# Mutating a nanobody against a Paenibacillus larvae metalloendopeptidase

The target was a metalloendopeptidase from Paenibacillus larvae, related to anthrax toxin lethal factor and possibly represented here by a single domain. Its site combined a largely hydrophobic helical surface with a C-terminal loop.

Target sequence: MKLYTLFHEFGHTVDHLLFDNISLEEEFSEIYEEEKDKITIEDYIKIDSEEFFAGIFGYLYSPYPQIREQIQREAPKTCEFIKNLVENYQPDESTEAA

Starting nanobody: QVQLVESGGGVVQPGRSLRLSCAASGSNFYSVEMGWYRQAPGKQRELVASILSIVDKINYADSVKGRFTISRDNSKNTMYLQMNSLKPEDTAVYYCYAIVVVRGPGGKIHSGDYWGQGTQVTVSS

Backbone model:
């Protein structure tokens, strides 16, 4: 498995499981529409807001500094949105047993 | 398939310490989040501590802050909970959990959450 593919799937997991499909909410959809055509790194992730969230997540937390710097330059609002989600994440304080 | 196995529970006196371990086994998986929940009789399962793996962000329940420390050893796929200054109120079954990304058959990638069977911690004089 390529390292980027793994981080891309982490992005989907964060979106879907930790933040309850936040990439589909209006606030993120507006950021996606604003920034989707400003990135140069990959075309596939522009296809919808879910893939954009996951793809930018993967580049933002990539181990390669040049890629992290590039994506923050190209999609700063998306990167800040994701960073704020991660920094403020709190797991559920209680749960019904699975 | 991912399996989580807890160990280290037992019966101890108030003020003593225990260290819980959670070993994650399986192939082709990576943790997004790992943590500990506990459940006392008649109560909901409640968060104790968690680690969001990508940035090592740790959260603790208020009731355990300063007494419990969560940590992990990525080389062994093992998470630990050091429980100091134990109180009778800490008596519960402790469950580890993980949210993971798994590479399945045919190279397909999916995510899921997993729970261990639990380990009993009893703090009693």
């Amino acid at each position: 498995m390529k390292l980027y593919t793994l981080f891309h799937e982490f992005g989907h997991t964060v979106d879907h499981l930790l933040f309850d499909n936040i990439s589909l909410e209006e606030e993120f959809s507006e950021i996606y529409e604003e920034e989707k055509d400003k990135i140069t790194i990959e075309d596939y992730i522009k296809i919808d807001s879910e893939e954009f969230f996951a793809g930018i997540f993967g580049y933002l937390y990539s181990p390669y500094p040049q890629i992290r710097e590039q994506i923050q330059r190209e999609a700063p609002k998306t990167c800040e949105f994701i960073k704020n989600l991660v920094e403020n994440y709190q797991p559920d304080e209680s749960t019904e047993a699975a | 398939q991912v399996q989580l196995v807890e160990s280290g529970g037992g019966v101890v006196q108030p003020g003593r310490s225990l260290r819980l371990s959670c070993a994650a086994s399986g192939s082709n998986f990576y943790s997004v989040e790992m943590g500990w929940y506990r459940q006392a009789p008649g109560k909901q399962r409640e968060l104790v501590a968690s680690i969001l793996s990508i940035v090592d962000k740790i959260n603790y329940a208020d009731s355990v802050k300063g007494r419990f420390t969560i940590s992990r050893d990525n080389s062994k796929n093992t998470m630990y909970l050091q429980m100091n200054s134990l109180k009778p109120e800490d008596t519960a079954v402790y469950y580890c959990y993980a949210i993971v990304v798994v590479r399945g058959p045919g190279g397909k990638i999916h995510s899921g959450d997993y729970w261990g069977q639990g380990t009993q911690v009893t703090v009693s004089s």

Every structure and binding effect here was computed, not measured. Numbering runs sequentially along each chain, without an antibody scheme. In each round, a script mutated the best nanobody so far, called the parent.

## Round 1: p.Leu52Glu and p.Tyr97Ile

Leu52 in CDR2 rested against target Tyr89, while Tyr97 made no consistent contact. Predicted binding was far weaker, and the parent stayed. No reliable binding arrangement emerged. A charge may have suited this aromatic contact poorly, though either mutation could have been responsible.

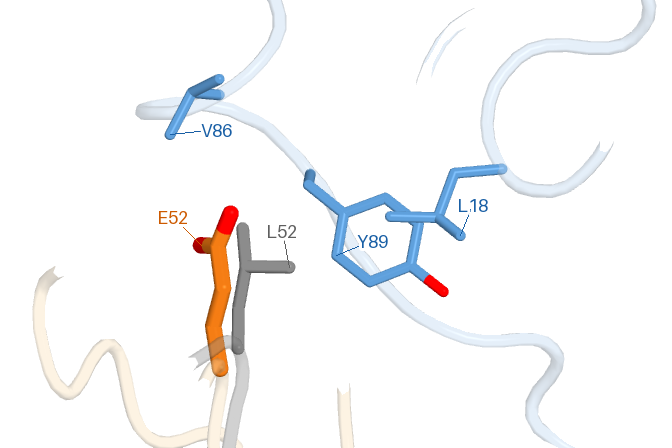
p.Leu52Glu laid onto the parent's pose, with the old side chain gray, the new one orange, and target Leu18, Val86 and Tyr89 blue. Throughout, dashed lines are the polar contacts of just the one model drawn; the description keeps to bonds found in a majority of the models.

## Round 2: p.Val32Arg and p.Val101Lys

Val32 in CDR1 touched target Phe10, Thr13 and Leu18, and Val101 in CDR3 touched target Leu6, Glu9 and Phe10. The pair was predicted to impair binding severely and was discarded. The nanobody could not be placed with confidence, plausibly because long, charged side chains fitted this greasy patch badly.

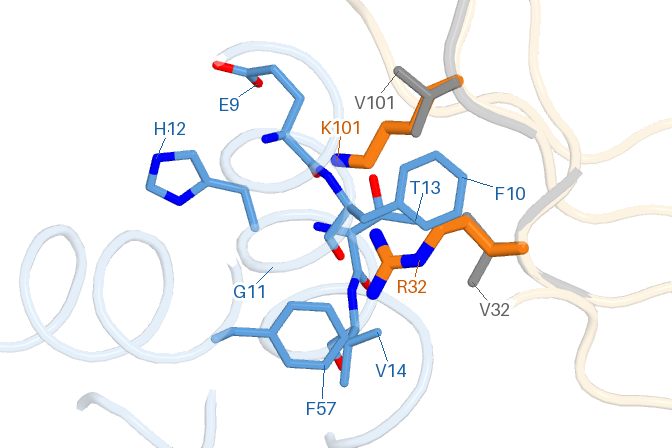
p.Val32Arg and p.Val101Lys laid onto the parent's pose, near target Glu9, Phe10 and Thr13.

## Round 3: p.Ile109Pro

Ile109 in CDR3 lay against target Glu9. Predicted binding was essentially unchanged, so the parent remained. Proline reached both Glu9 and target Met1, suggesting that the loop tolerated its rigid ring.

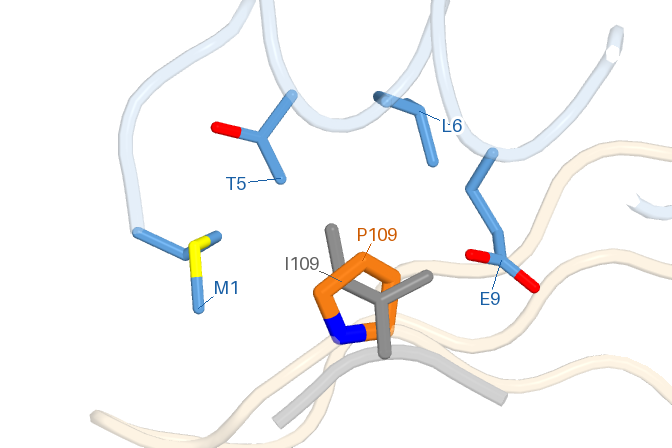
p.Ile109Pro beside target Met1 and Glu9.

## Round 4: p.Arg103Ile

Arg103 in CDR3 touched target Met1. The modelled interface improved, and this variant became the parent. Isoleucine itself made no lasting contact, although nanobody Ile99 gained target Leu17 and Ile54 lost target Phe10. These shifts did not clearly explain the gain.

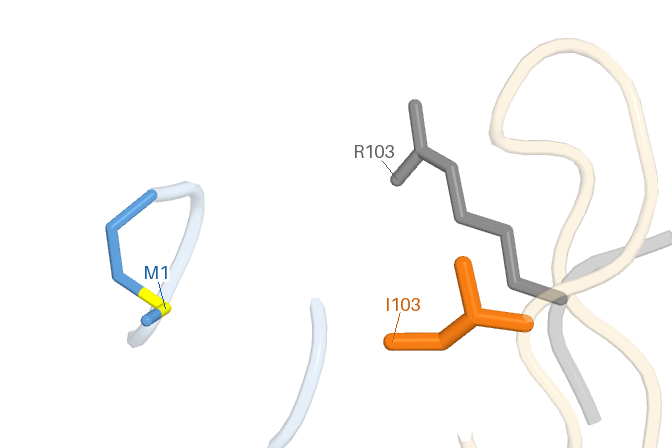
p.Arg103Ile with target Met1.

## Round 5: p.Gly112Leu

Gly112 in CDR3 grazed target Leu17. The predicted effect was negative, and glycine stayed. Leucine found no steady partner, and nanobody Ile99 lost its contact with Leu17. The loop may have needed glycine's flexibility or small size.

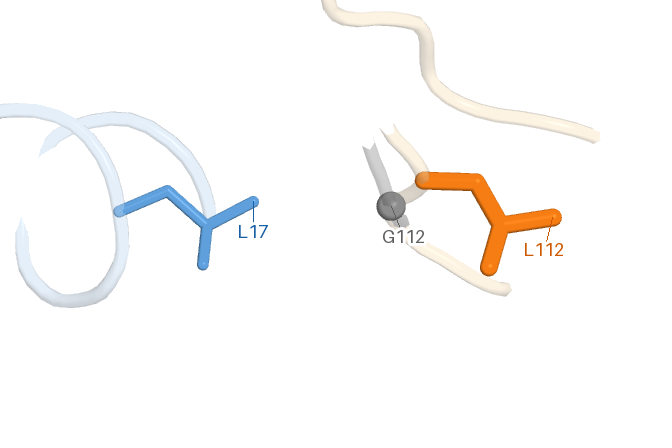
p.Gly112Leu near target Leu17.

## Round 6: p.Tyr30Trp and p.Asp113Arg

Tyr30 in CDR1 covered target Leu6 and Phe10, while Asp113 in CDR3 brushed target Leu17. Predicted binding was stronger, and both mutations were carried forward. The new residues kept the same partners. A larger hydrophobic ring or a charge reversal facing an acidic target might have helped, but the contacts did not show which.

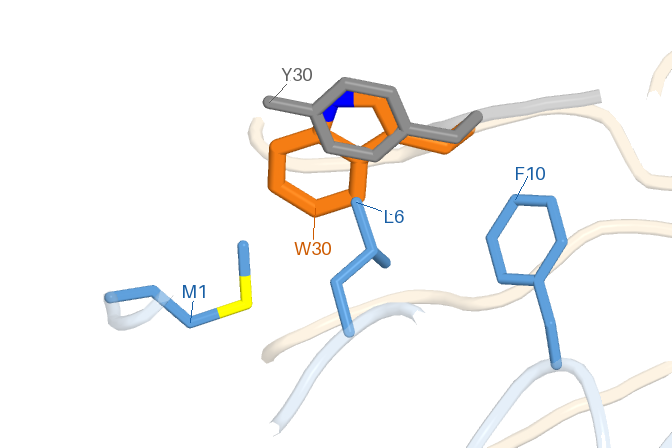
p.Tyr30Trp against target Leu6 and Phe10.

## Round 7: p.Val100Ala and p.Ser111Glu

In CDR3, Val100 had no regular partner, and Ser111 hydrogen-bonded to target Thr13. Together the mutations were predicted to strengthen binding, giving a new parent. Alanine only skimmed Thr13. Glutamate hydrogen-bonded to Thr13's side chain and backbone and to target His16, and also leaned on target Leu17. Its longer reach offered a likely explanation, although it was not tested alone.

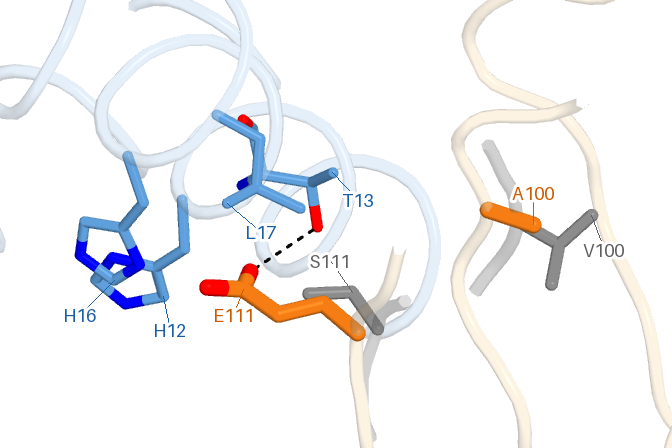
p.Ser111Glu and p.Val100Ala with target Thr13, His16 and Leu17.

## Round 8: p.Ala100Met and p.Arg113Lys

Ala100 lightly touched target Thr13, while Arg113 now lay against target Leu17 and hydrogen-bonded to its backbone. The modelled interface deteriorated, and neither mutation was kept. Methionine made no stable contact, and lysine retained the packing without the hydrogen bond. Either added bulk or the missing bond could have mattered.

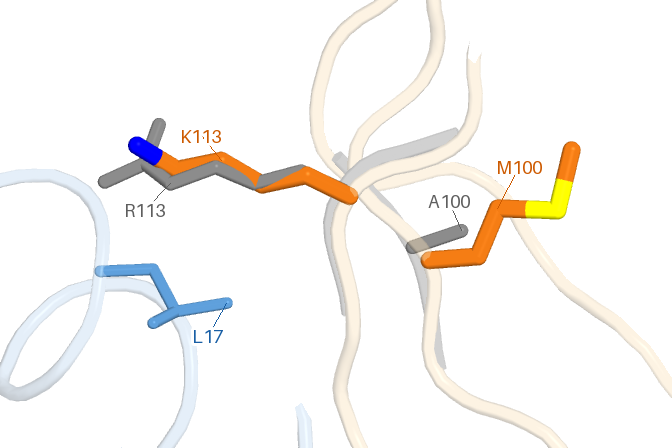
p.Arg113Lys and p.Ala100Met with target Leu17.

## Round 9: p.Ser50Asn

Ser50 in CDR2 just reached target Pro91. The predicted effect was neutral, leaving the parent in place. Asparagine settled against Pro91 as nanobody Asn59 lost it, apparently trading one contact for another.

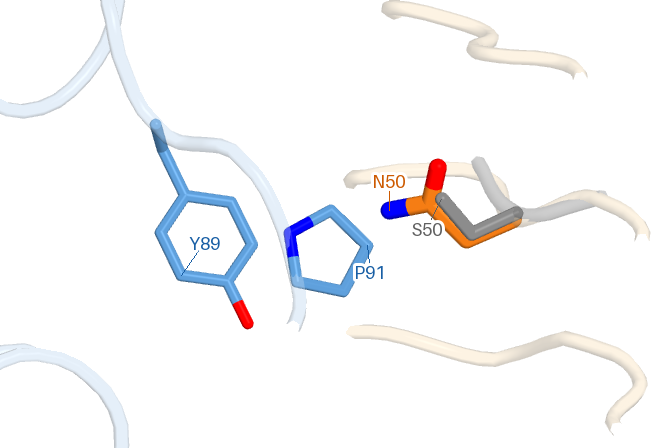
p.Ser50Asn near target Tyr89 and Pro91.

## Round 10: p.Glu111Val and p.Gly112Ser

Glu111 hydrogen-bonded to target Thr13 and His16, and Gly112 grazed target Leu17. The pair was predicted to weaken binding sharply and was dropped. Valine still touched Thr13 and Leu17 but lost the hydrogen bonds, while serine had no steady contact. Losing those bonds probably hurt, though replacing glycine had also been costly in round 5.

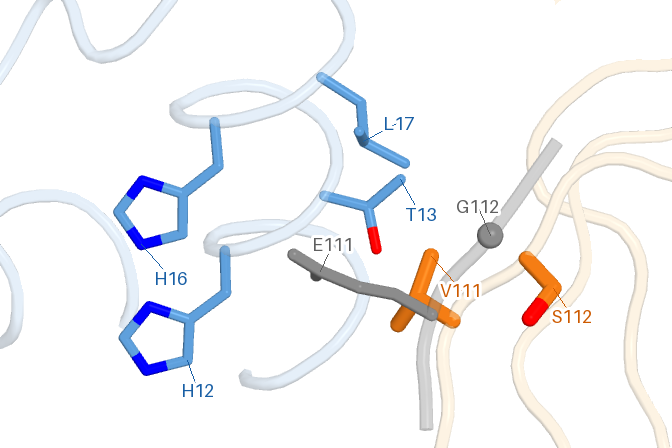
p.Glu111Val and p.Gly112Ser with target Thr13, His16 and Leu17.

## Round 11: p.Leu52Phe and p.Ile99Lys

Leu52 contacted target Tyr89, and Ile99 in CDR3 contacted target Leu17 and Leu18. Predicted binding held about level, and the parent was retained. Phenylalanine added target Leu18 and Val86, while lysine kept both leucines and hydrogen-bonded to Tyr89. Losses elsewhere, including nanobody Lys57's bond to the target Glu87 backbone, may have offset these gains.

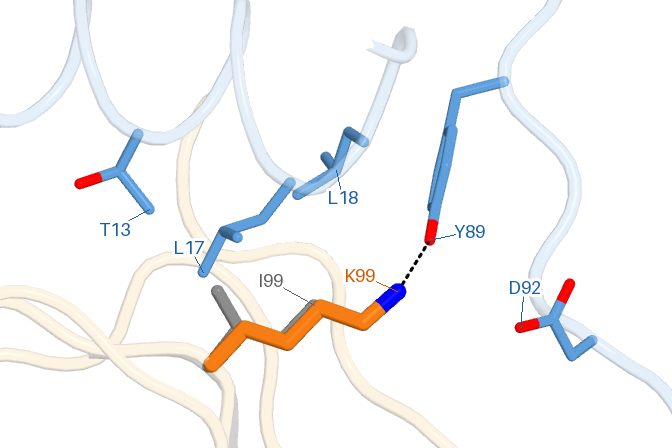
p.Ile99Lys among target Leu17, Leu18 and Tyr89.

## Round 12: p.Trp30Asn and p.Ile99Ala

Trp30 covered target Leu6 and Phe10, and Ile99 sat against target Leu17 and Leu18. The modelled interface fared about the same, so the parent stood. Asparagine kept tryptophan's partners, while alanine hardly reached the leucines. Neither position seemed to require a large hydrophobic side chain.

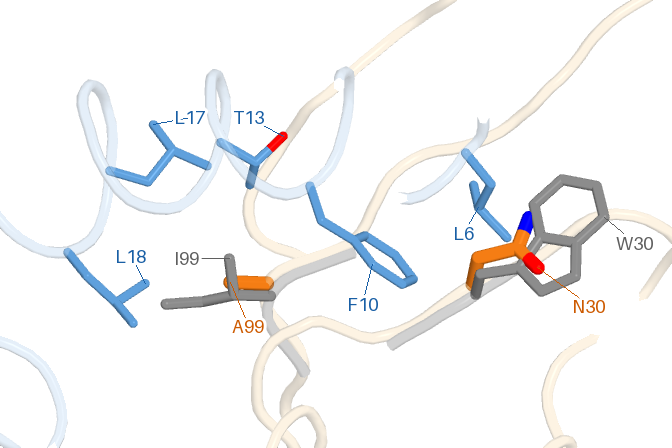
p.Trp30Asn and p.Ile99Ala with target Leu6, Phe10, Leu17 and Leu18.

## Round 13: p.Lys57Asn and p.Ala100Arg

Lys57 in CDR2 hydrogen-bonded to the backbone of target Glu87 and Tyr89, while Ala100 skimmed target Thr13. The predicted effect was strongly negative, and both were rejected. No trustworthy complex was obtained. Asparagine may have been too short to reach the backbone, or arginine too bulky for position 100.

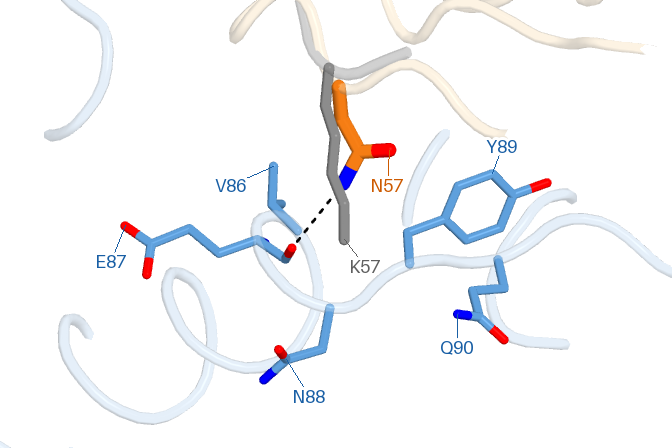
p.Lys57Asn near target Glu87 and Tyr89.

## Round 14: p.Asn59Ile and p.Ile99His

Asn59 in CDR2 touched target Pro91, and Ile99 touched target Leu17 and Leu18. Predicted binding was much weaker, and the parent stayed. Isoleucine spread across target Tyr89, Gln90 and Pro91, and histidine kept both leucines. Nanobody Glu111 lost a hydrogen bond to target Thr13, but the contacts did little to explain so large a decline.

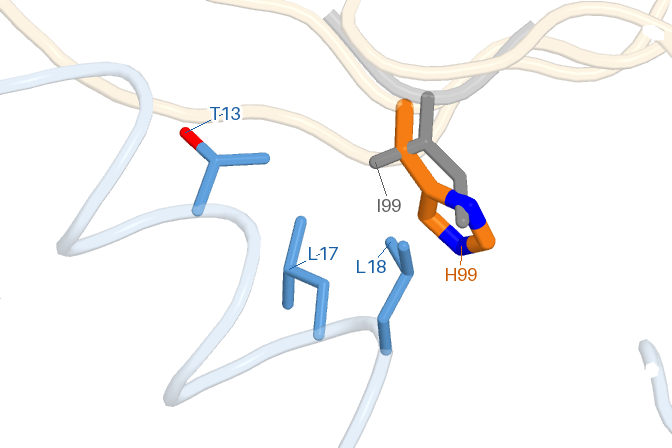
p.Ile99His beside target Thr13, Leu17 and Leu18.

## Round 15: p.Ile109Ala

Ile109 rested on target Glu9. The mutation had little predicted effect and was not adopted. Alanine kept the contact, suggesting, as proline had, that isoleucine's bulk was dispensable.

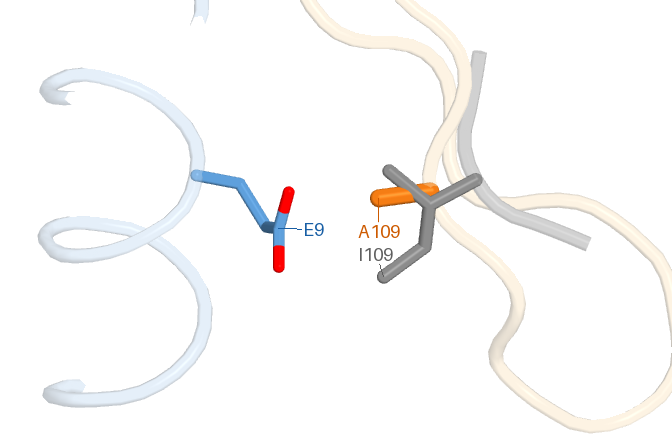
p.Ile109Ala next to target Glu9.

## Round 16: p.Arg113Lys

Arg113 lay against target Leu17 and hydrogen-bonded to its backbone. Predicted binding was comparable, and arginine remained. Lysine again kept the packing but lost the bond, which therefore appeared unnecessary. This pointed to Met100, alone or in combination, as the problem in round 8.

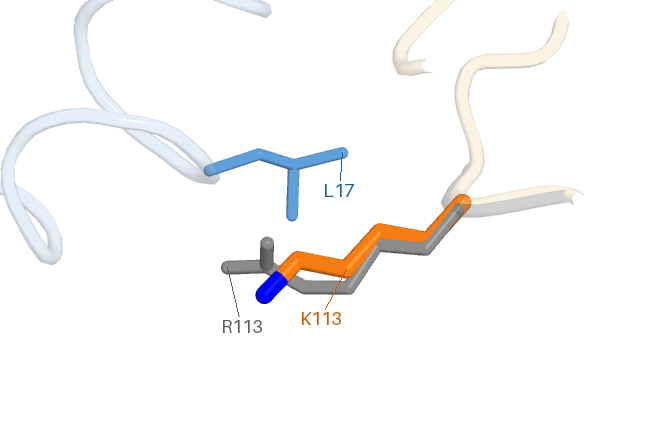
p.Arg113Lys next to target Leu17.

## Round 17: p.Asn59Trp

Asn59 contacted target Pro91. The modelled interface neither improved nor deteriorated appreciably, so the parent was kept. Tryptophan covered target Tyr89, Gln90 and Pro91 and hydrogen-bonded to Gln90. Nanobody Lys57 lost its bond to the Tyr89 backbone, perhaps cancelling the benefit.

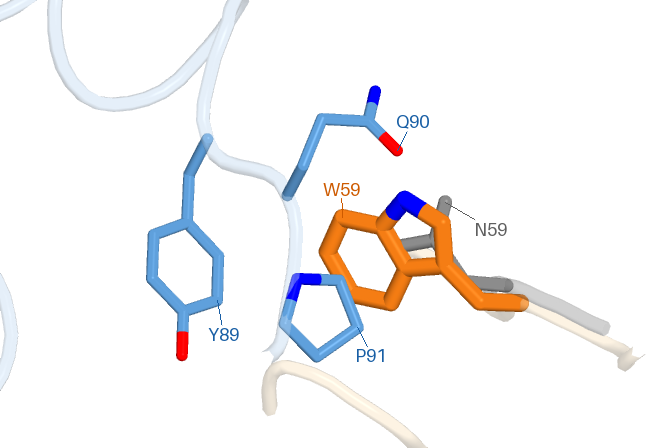
p.Asn59Trp along target Tyr89, Gln90 and Pro91.

## Round 18: p.Leu52Gln

Leu52 leaned on target Tyr89. The mutation was predicted to impair binding greatly and was set aside. The model found no dependable placement. Because glutamine is uncharged, this suggested that position 52 needed hydrophobicity, consistent with the glutamate and phenylalanine variants.

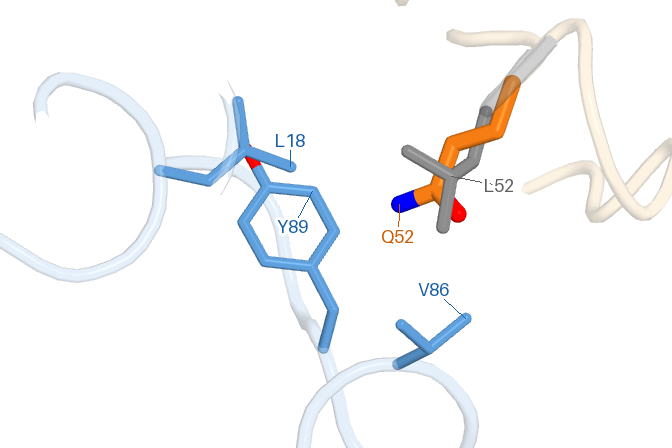
p.Leu52Gln laid onto the parent's pose, near target Leu18, Val86 and Tyr89.

## The resulting nanobody

The best design came from round 7 and carried p.Tyr30Trp, p.Val100Ala, p.Arg103Ile, p.Ser111Glu and p.Asp113Arg. Its predicted binding was far stronger than at the start, with a confidently modelled interface.

Final nanobody: QVQLVESGGGVVQPGRSLRLSCAASGSNFWSVEMGWYRQAPGKQRELVASILSIVDKINYADSVKGRFTISRDNSKNTMYLQMNSLKPEDTAVYYCYAIAVVIGPGGKIHEGRYWGQGTQVTVSS

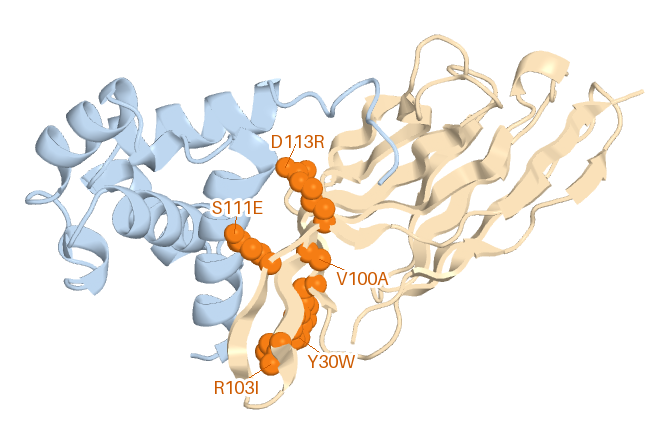
The whole final complex, with the target pale blue, the nanobody pale orange and the mutated side chains as orange spheres.

## What this target wants from a binder

The predictions favored a hydrophobic side chain at nanobody position 52, against target Tyr89, and flexible glycine at 112. Mutations made in pairs also supported glutamate at 111, bonding to target Thr13 and His16, valines at 32 and 101 around target Phe10, a small residue at 100, and lysine at 57 reaching the target backbone. Isoleucine was preferred to arginine at 103, and either arginine or lysine served at 113. Positions 30, 50, 59, 99 and 109 accepted some substitutions without predicted gain.

Nanobody Glu33 and Ile54, and framework residues Tyr37, Gln44, Arg45, Leu47 and Trp115 along the target's C-terminal loop, also supported the modelled interface but were never varied.

The predictions argued against polar residues at 52, paired charges at 32 and 101, bulk at 100 or 112, and combining Ile59 with His99. Extra contacts alone did not reliably strengthen predicted binding.